The target is the bacteriophage CII protein: MFSKKGNSFPVGRDTLTDTEFAQVISSALKVEFGSARNSAKIIMQWTGVSQRTAKNWLSGANSPNGVHLILLARESNAVLKAMMLLAERPEMSLGASLFSLRRLLTETMAALDQVI

The starting antibody Fv, with each chain numbered sequentially: VH: QVQLQQSDAELVKPGASVKISCKASGYTFTDYAMHWAKQKPEQGLEWIGYIDLGRGVIKYNEKFKGKATLTADKSSSTAYMQLNSLTSEDSAVYFCKRGRPDHWGQGTTLTVSS VL: DIQMTQSPASLSVSVGETVTITCRASENLLNLLAWYQQKQGKSPQLLVYAAKTLADGVPSRFSGSGSGTQYSLKINSLQSEDFGSYYCQHSLTIPYTFGGGTRLEIK

Co-folded model of the target and the binder:
């Protein structure tokens, strides 16, 4: 029997429910932004979703679908690290930190070029 | 109706091995992982590991590697945990548990006595 | 391993009182925390998962709260059937460790 109609659930066979996934992503976003009031606006810029959708992800009321999850992971090391933990690949989370450092270095290099 | 029926209590001597069974019914056995836990009154609950036949995955708490071996038989919908080289520290109640939504077996009391 | 520290270890209370049990983790659990009730001689039963979501059939007098490294189980208007032991457990990374437990005794 096919799963329920829906766009953004992980099918976890080992204790990971849709509710748990939504809480993990919400928690990761809280790690990313802390208590910053503009977090929903930044999520909108990253993903193109509505303010309501961004707030629902932040509160854990809903979870991102696969496409939106990828867009969040491109911008947020906290979300990417959470995904690696859920995938039972915690060793890969060090790699996520290195990718974040590489991105920062790339942005710094671009900013330096503009001074010239 | 999901049920997990564990094998009867065991009284065994130090150095022996024991194999505890957990027979599942009321769901598709290979759709869920089966977890195992140990409970001693003074140490509370400890997670031992899980076996997931559908994914072909077995994971152990490092503390129990070499002590516990998890297997399962798809045709009988039965998970097994073998405990080797038994000592008095292995005396406990052992539970099987299906992953979410949770269902627990009734527990199997193991007594290791000289 | 993520260490789970549960308090209090035991508590003696009267029917009708409100109790709070706490669980502290050595790392952020990303709200992957469950609470179990175990009555004497029985298997544990799930009360709460995902930090605050009640499992099916659990009375609304139970509630879970918390985030990060600190979580709580609250029992409002305690009933005689609520005595027993309570355990938290995380499911973030292997091993999925339990708290040390809280024995709830009713006078």
């Amino acid at each position: 029997m096919f799963s329920k109609k829906g766009n953004s659930f992980p099918v976890g066979r080992d204790t990971l429910t849709d509710t748990e996934f939504a809480q993990v992503i919400s928690s990761a976003l809280k790690v990313e932004f802390g208590s910053a009031r503009n977090s929903a606006k930044i999520i909108m810029q990253w993903t193109g979703v509505s303010q309501r959708t961004a707030k629902n992800w932040l509160s854990g009321a809903n979870s991102p679908n696969g496409v939106h999850l990828i867009l969040l992971a491109r911008e947020s090391n906290a979300v990417l690290k959470a995904m690696m933990l859920l995938a039972e690949r915690p060793e890969m989370s060090l790699g996520a930190s290195l990718f974040s450092l590489r991105r920062l270095l790339t942005e710094t290099m671009a900013a330096l070029d503009q001074v010239i | 109706q999901v049920q997990l029926q564990q094998s009867d209590a065991e009284l065994v001597k130090p150095g022996a091995s024991v194999k505890i069974s957990c027979k599942a019914s009321g769901y598709t056995f290979t759709d869920y992982a089966m977890h195992w836990a140990k409970q001693k009154p003074e140490q509370g609950l400890e997670w031992i590991g899980y076996i997931d036949l559908g994914r072909g995955v077995i994971k152990y708490n490092e503390k129990f590697k070499g002590k516990a071996t998890l297997t399962a038989d798809k045709s009988s919908s039965t998970a097994y945990m073998q405990l080797n080289s038994l000592t008095s520290e292995d005396s406990a109640v052992y539970f099987c548990k299906r992953g979410r939504p949770d269902h627990w077996g009734q527990g199997t009391t193991l007594t290791v006595s000289s | 391993d993520i260490q789970m520290t549960q308090s209090p270890a035991s508590l003696s209370v009267s029917v009708g009182e409100t109790v709070t049990i706490t669980c502290r983790a050595s790392e952020n659990l990303l709200n992957l925390l469950a609470w179990y009730q175990q009555k004497q001689g029985k298997s544990p039963q799930l009360l709460v998962y995902a930090a605050k979501t009640l499992a099916d059939g659990v009375p609304s007098r139970f509630s879970g709260s918390g985030s990060g490294t600190q979580y709580s189980l609250k029992i409002n208007s305690l009933q005689s059937e609520d005595f027993g032991s309570y355990y938290c457990q995380h499911s973030l990374t292997i091993p999925y460790t339990f708290g040390g437990g809280t024995r709830l005794e009713i006078k």

All structures and binding effects here come from computation, not from measurement.

## Light 50

What would you expect from A to S at light position 50?

Prediction: A large decline. Light A50 sits against the target's T19, E20 and Q23, while the serine mutant cannot be placed reliably. This helical patch may have little room for a hydroxyl.

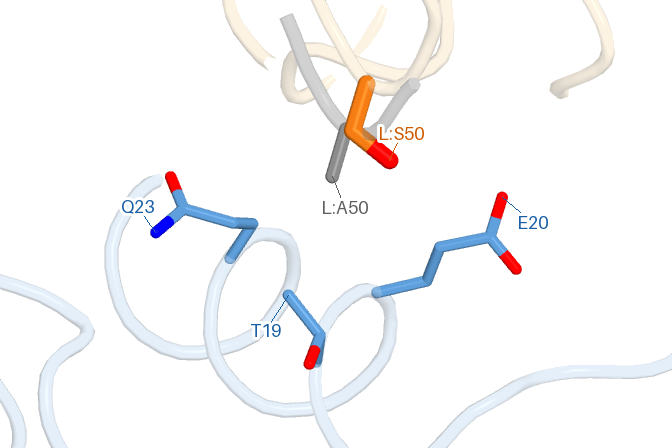
Light A to S at position 50 beside target T19, E20 and Q23, with the old side chain gray, the new one orange and the target blue. Throughout, dashed lines are the polar contacts of just the one model drawn; the text counts only contacts that most of the models share.

## Light 31

Is N to Y at light position 31 tolerated?

Prediction: No, much affinity is lost. The asparagine hydrogen-bonds to target Q23, and with tyrosine no dependable binding mode emerges. A bulky ring is probably a poor stand-in for that small amide.

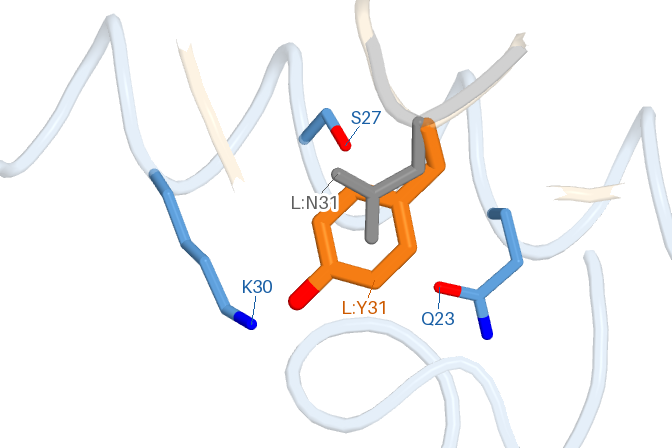
Light N to Y at position 31, overlaid on the earlier pose, near target Q23, S27 and K30.

## Light 32

Is L to F at light position 32 likely to hurt binding?

Prediction: Yes, badly. The leucine rests on target E20 and V24, but the mutant's placement is uncertain. Both side chains are hydrophobic, so shape may be the problem.

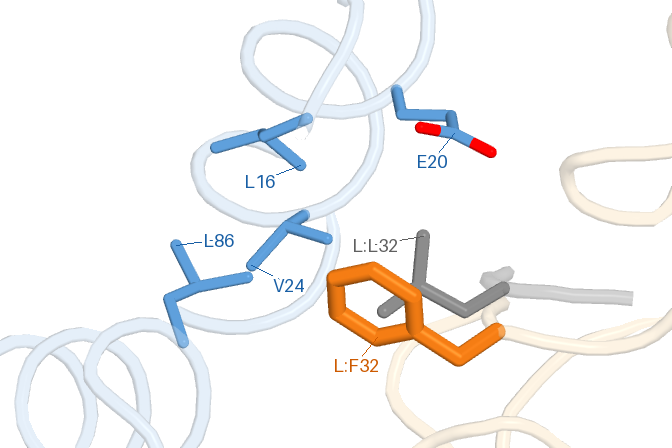
Light L to F at position 32 near target L16, E20, V24 and L86.

## Heavy 30 and light 28

What happens with T to S at heavy position 30 plus N to T at light position 28?

Prediction: A decline. The original residues graze target R13 and V31, respectively, and neither replacement keeps a stable contact. Heavy H35 also loses its hydrogen bond to target D14, which may matter more.

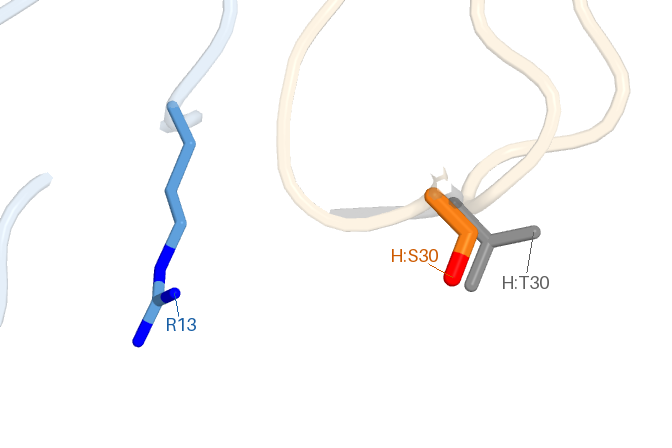
Heavy T to S at position 30 near target R13.

## Light 53

Does affinity survive T to R at light position 53?

Prediction: No, it falls sharply. The threonine lies against target T19, whereas arginine leaves the complex without a convincing arrangement. A long, charged side chain may not fit here.

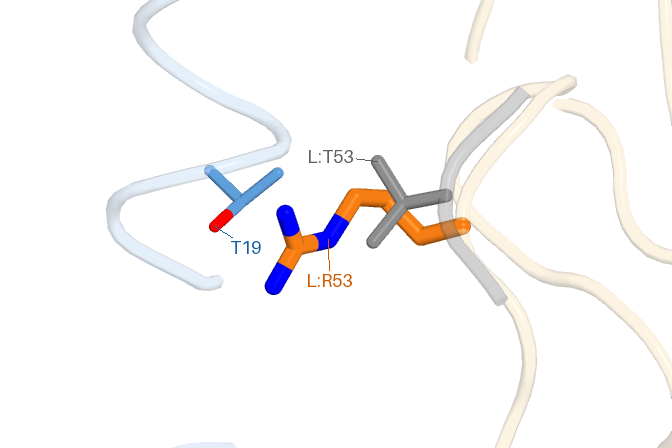
Light T to R at position 53 beside target T19.

## Heavy 100 and light 49

Would R to N at heavy position 100, with Y to N at light position 49, harm the interaction?

Prediction: Yes, severely. Heavy R100 touches target T17 and forms a salt bridge with E20, while light Y49 covers T19 and E20. The mutant has no reliable pose. Losing either the charge or the ring could be responsible.

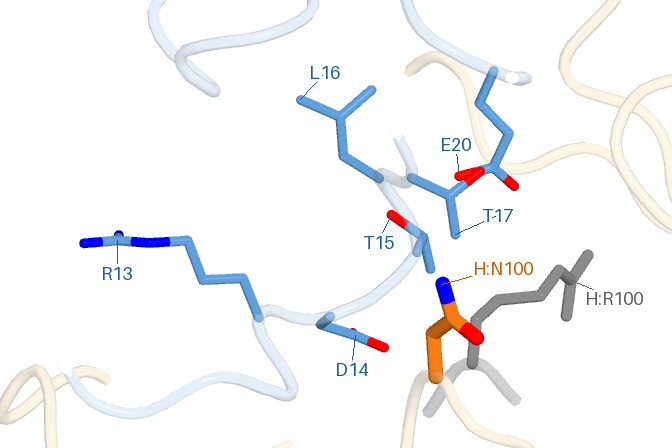
Heavy R to N at position 100 near target D14, T17 and E20.

## Heavy 101

What would you anticipate from P to L at heavy position 101?

Prediction: An improvement. The proline in this CDR-H3 position makes no lasting contact, but leucine packs against target E20. Heavy R100 shifts from T17 to D14, gaining a backbone hydrogen bond, and light L32 reaches target L16. Leucine's reach and freer backbone may both help. This mutant becomes the incumbent.

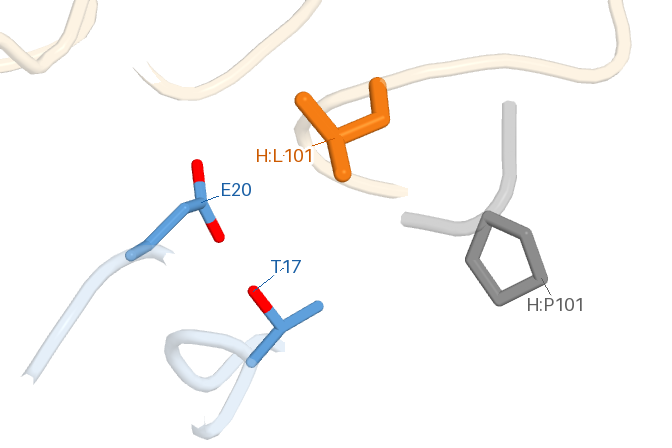
Heavy P to L at position 101 near target T17 and E20, with the old binder overlaid on the new pose.

## Light 30 and 31

Can the light chain take L to F at position 30 and N to E at position 31?

Prediction: No, affinity drops. F30 adds target A28 and L85 to leucine's V24, S27 and A82. E31 trades the Q23 hydrogen bond for packing on Q23 and S27 and a salt bridge with target K30. However, light K52 now sits near that same positive charge, and heavy R55 loses its salt bridge to target E88. These costs may outweigh the gains.

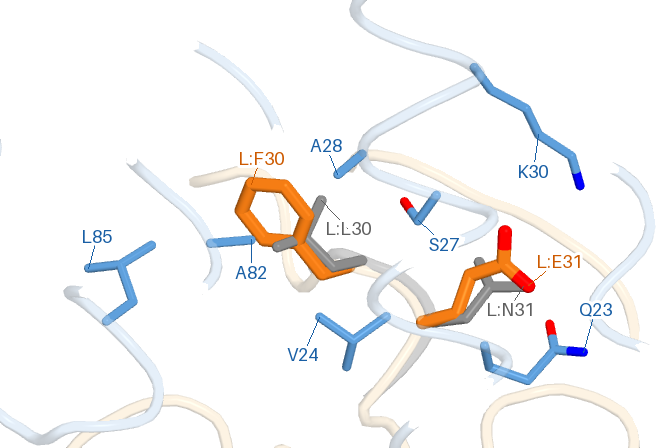
Light L to F at position 30 and N to E at position 31 near target Q23, V24, S27, K30 and L85.

## Light 30 and 94

Are L to Y at light position 30 and I to S at light position 94 likely to hurt?

Prediction: No, they should help. Tyrosine spans target V24, S27, A28, A82 and L85, a broad, mostly nonpolar patch suited to a ring. Position 94 has no persistent contact either way. Heavy K59 gains a salt bridge to target E88, and light N31 replaces light A50 in packing on Q23. Both substitutions join the incumbent, though this mutant cannot divide the credit.

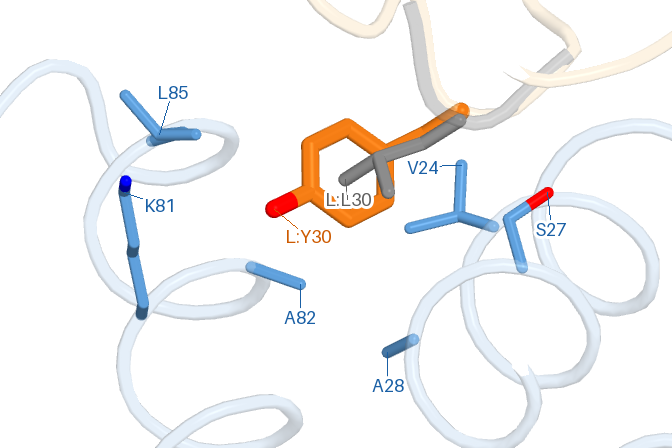
Light L to Y at position 30 near target V24, S27, A28, A82 and L85.

## Heavy 50 and light 96

What follows from Y to N at both heavy position 50 and light position 96?

Prediction: An improvement. Both tyrosines only brush target E88. Afterward, heavy N50 grazes D14 and light N96 has no regular partner. These contacts do not explain the gain, but the pair carries forward.

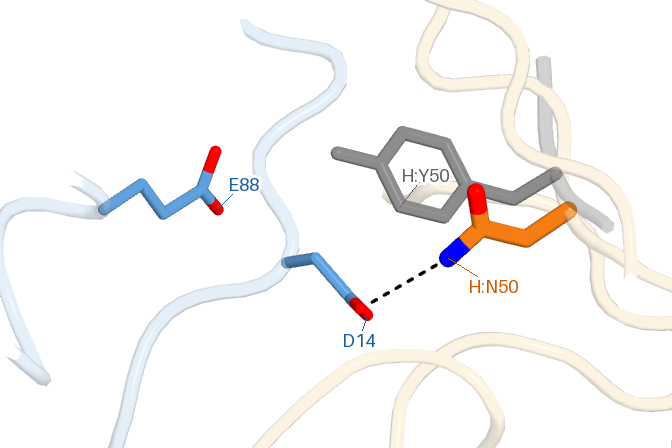
Heavy Y to N at position 50 near target D14 and E88.

## Light 30

Is Y to S at light position 30 tolerated?

Prediction: No, affinity falls steeply. Of the tyrosine's patch, serine reaches only target V24. Extra packing by heavy H35 on D14 and heavy R100 on T15 apparently cannot compensate.

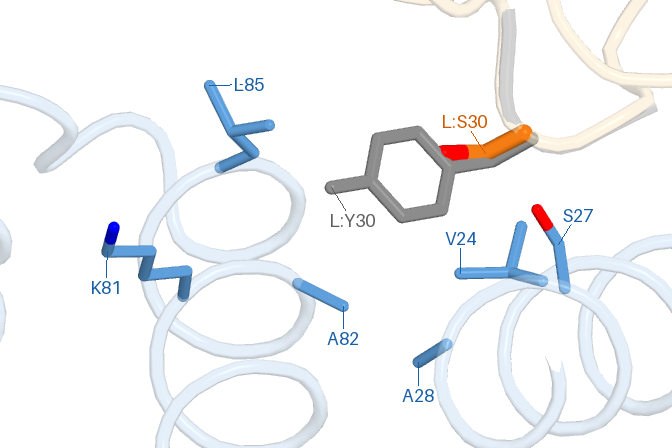
Light Y to S at position 30 near target V24, S27, A28, A82 and L85.

## Heavy 31

Would D to E at heavy position 31 weaken binding?

Prediction: No, it stays about the same. A backbone-to-backbone hydrogen bond with target R13 gives way to a glancing contact, suggesting that bond contributes little. The charge is unchanged, and the incumbent keeps aspartate.

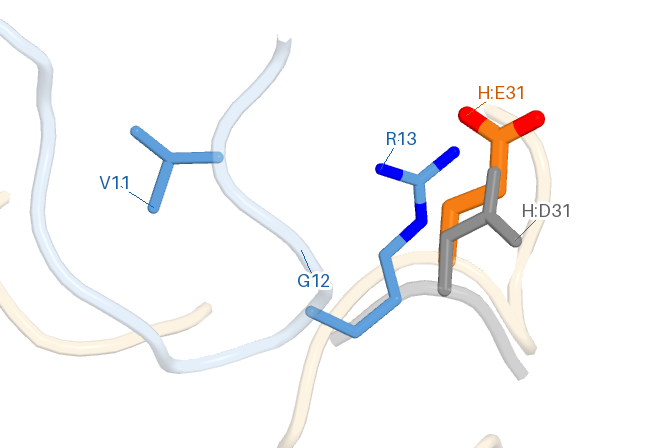
Heavy D to E at position 31 near target V11, G12 and R13.

## Light 30

What would you expect from reverting Y to L at light position 30?

Prediction: A decline. Leucine keeps target V24, S27 and A82 and makes a backbone hydrogen bond to S27, but gives up A28 and L85. Although light L92 picks up L85, this single substitution shows the model prefers tyrosine, probably for its wider coverage.

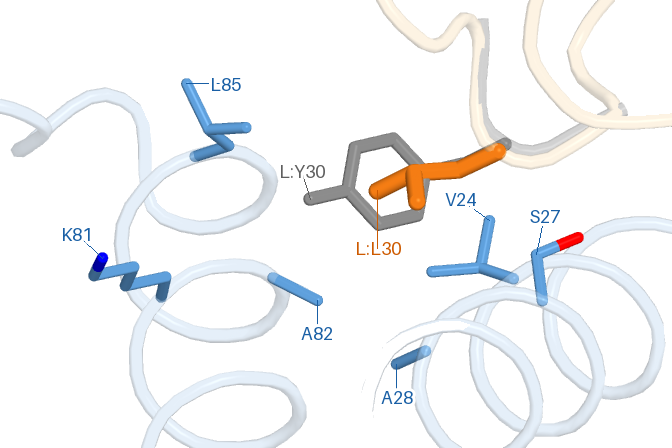
Light Y to L at position 30 near target V24, S27, A28, A82 and L85.

## Heavy 53 and light 30

Does affinity hold with L to K at heavy position 53 and Y to S at light position 30?

Prediction: No, the loss is large. Heavy 53 gives up a faint contact with target G12, and light S30 again reaches only V24, with light L92 moving onto L85. Serine alone fares similarly, so the lysine's effect is unclear.

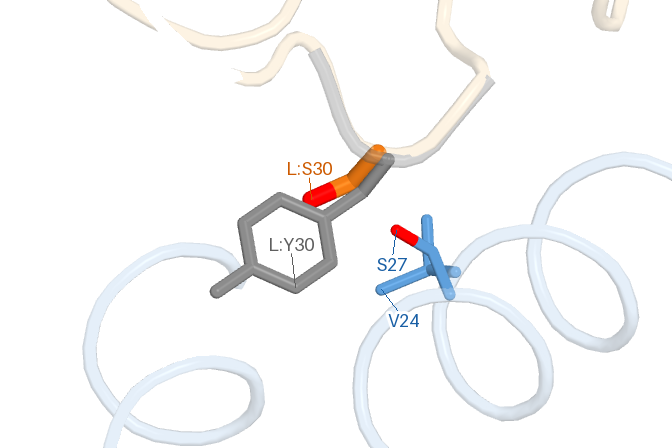
Light Y to S at position 30 near target V24 and S27, with the old binder overlaid on the new pose.

## Heavy 32

Is Y to F at heavy position 32 likely to hurt?

Prediction: No, binding is essentially unchanged. Tyrosine skims target G12 and R13, and phenylalanine skims only G12. The hydroxyl seems dispensable, and the incumbent stands.

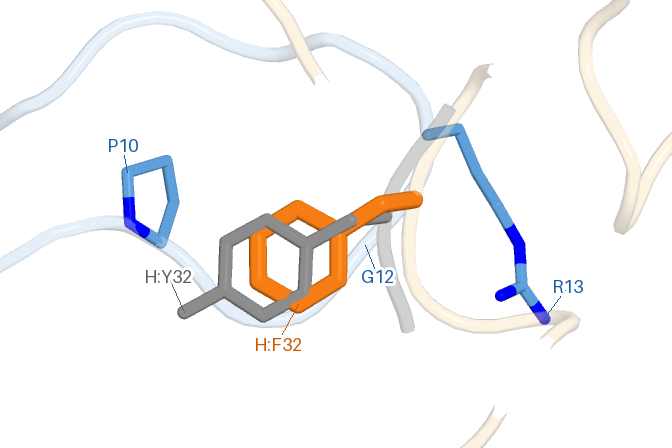
Heavy Y to F at position 32 near target P10, G12 and R13.

## Light 31

What would you anticipate from N to F at light position 31?

Prediction: A large decline. The ring packs on target Q23 and S27 but cannot keep the Q23 hydrogen bond. The pose shifts: light L32 and A50 leave E20, and light Y49 leaves T19. New contacts from heavy D31 to R13, including a salt bridge, and from heavy Y32 to G12 apparently fall short.

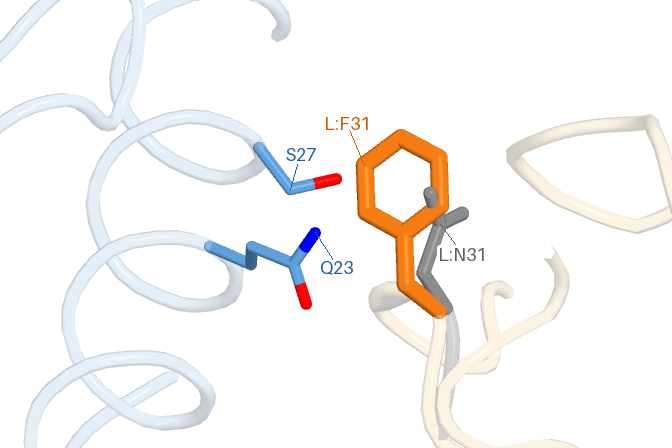
Light N to F at position 31 near target Q23 and S27, with the old binder overlaid on the new pose.

## What the target wants

The best design is predicted to bind far better than the start, with a confidently modelled interface. Its heavy chain carries Y to N at position 50 and P to L at 101. Its light chain carries L to Y at 30, I to S at 94 and Y to N at 96.

Its sequence is: VH: QVQLQQSDAELVKPGASVKISCKASGYTFTDYAMHWAKQKPEQGLEWIGNIDLGRGVIKYNEKFKGKATLTADKSSSTAYMQLNSLTSEDSAVYFCKRGRLDHWGQGTTLTVSS VL: DIQMTQSPASLSVSVGETVTITCRASENLYNLLAWYQQKQGKSPQLLVYAAKTLADGVPSRFSGSGSGTQYSLKINSLQSEDFGSYYCQHSLTSPNTFGGGTRLEIK

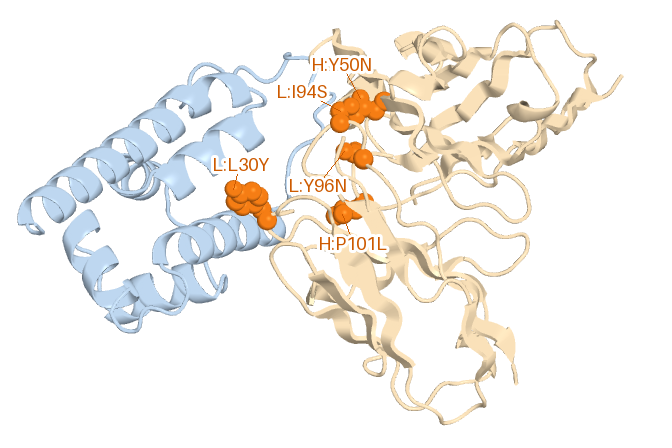
The final complex, with the target pale blue, the binder pale orange and the substituted side chains as orange spheres.

The predictions favor a broad ring at light 30, where tyrosine covers the target's helical patch from V24 to L85 better than leucine and far better than serine. Next door, they favor light N31 hydrogen-bonded to Q23. Around target T19, E20 and V24, they favor keeping the compact light L32, A50 and T53, along with Y49.

On the heavy chain, the modelled interface pairs R100 and L101 with target E20, H35 with D14, and R55 and K59 with E88. Heavy 31 and 32 accept conservative substitutions. The predictions argue against rings at light 31 or 32, serine at light 30 or 50, arginine at light 53, and replacing heavy R100 and light Y49 together with asparagine.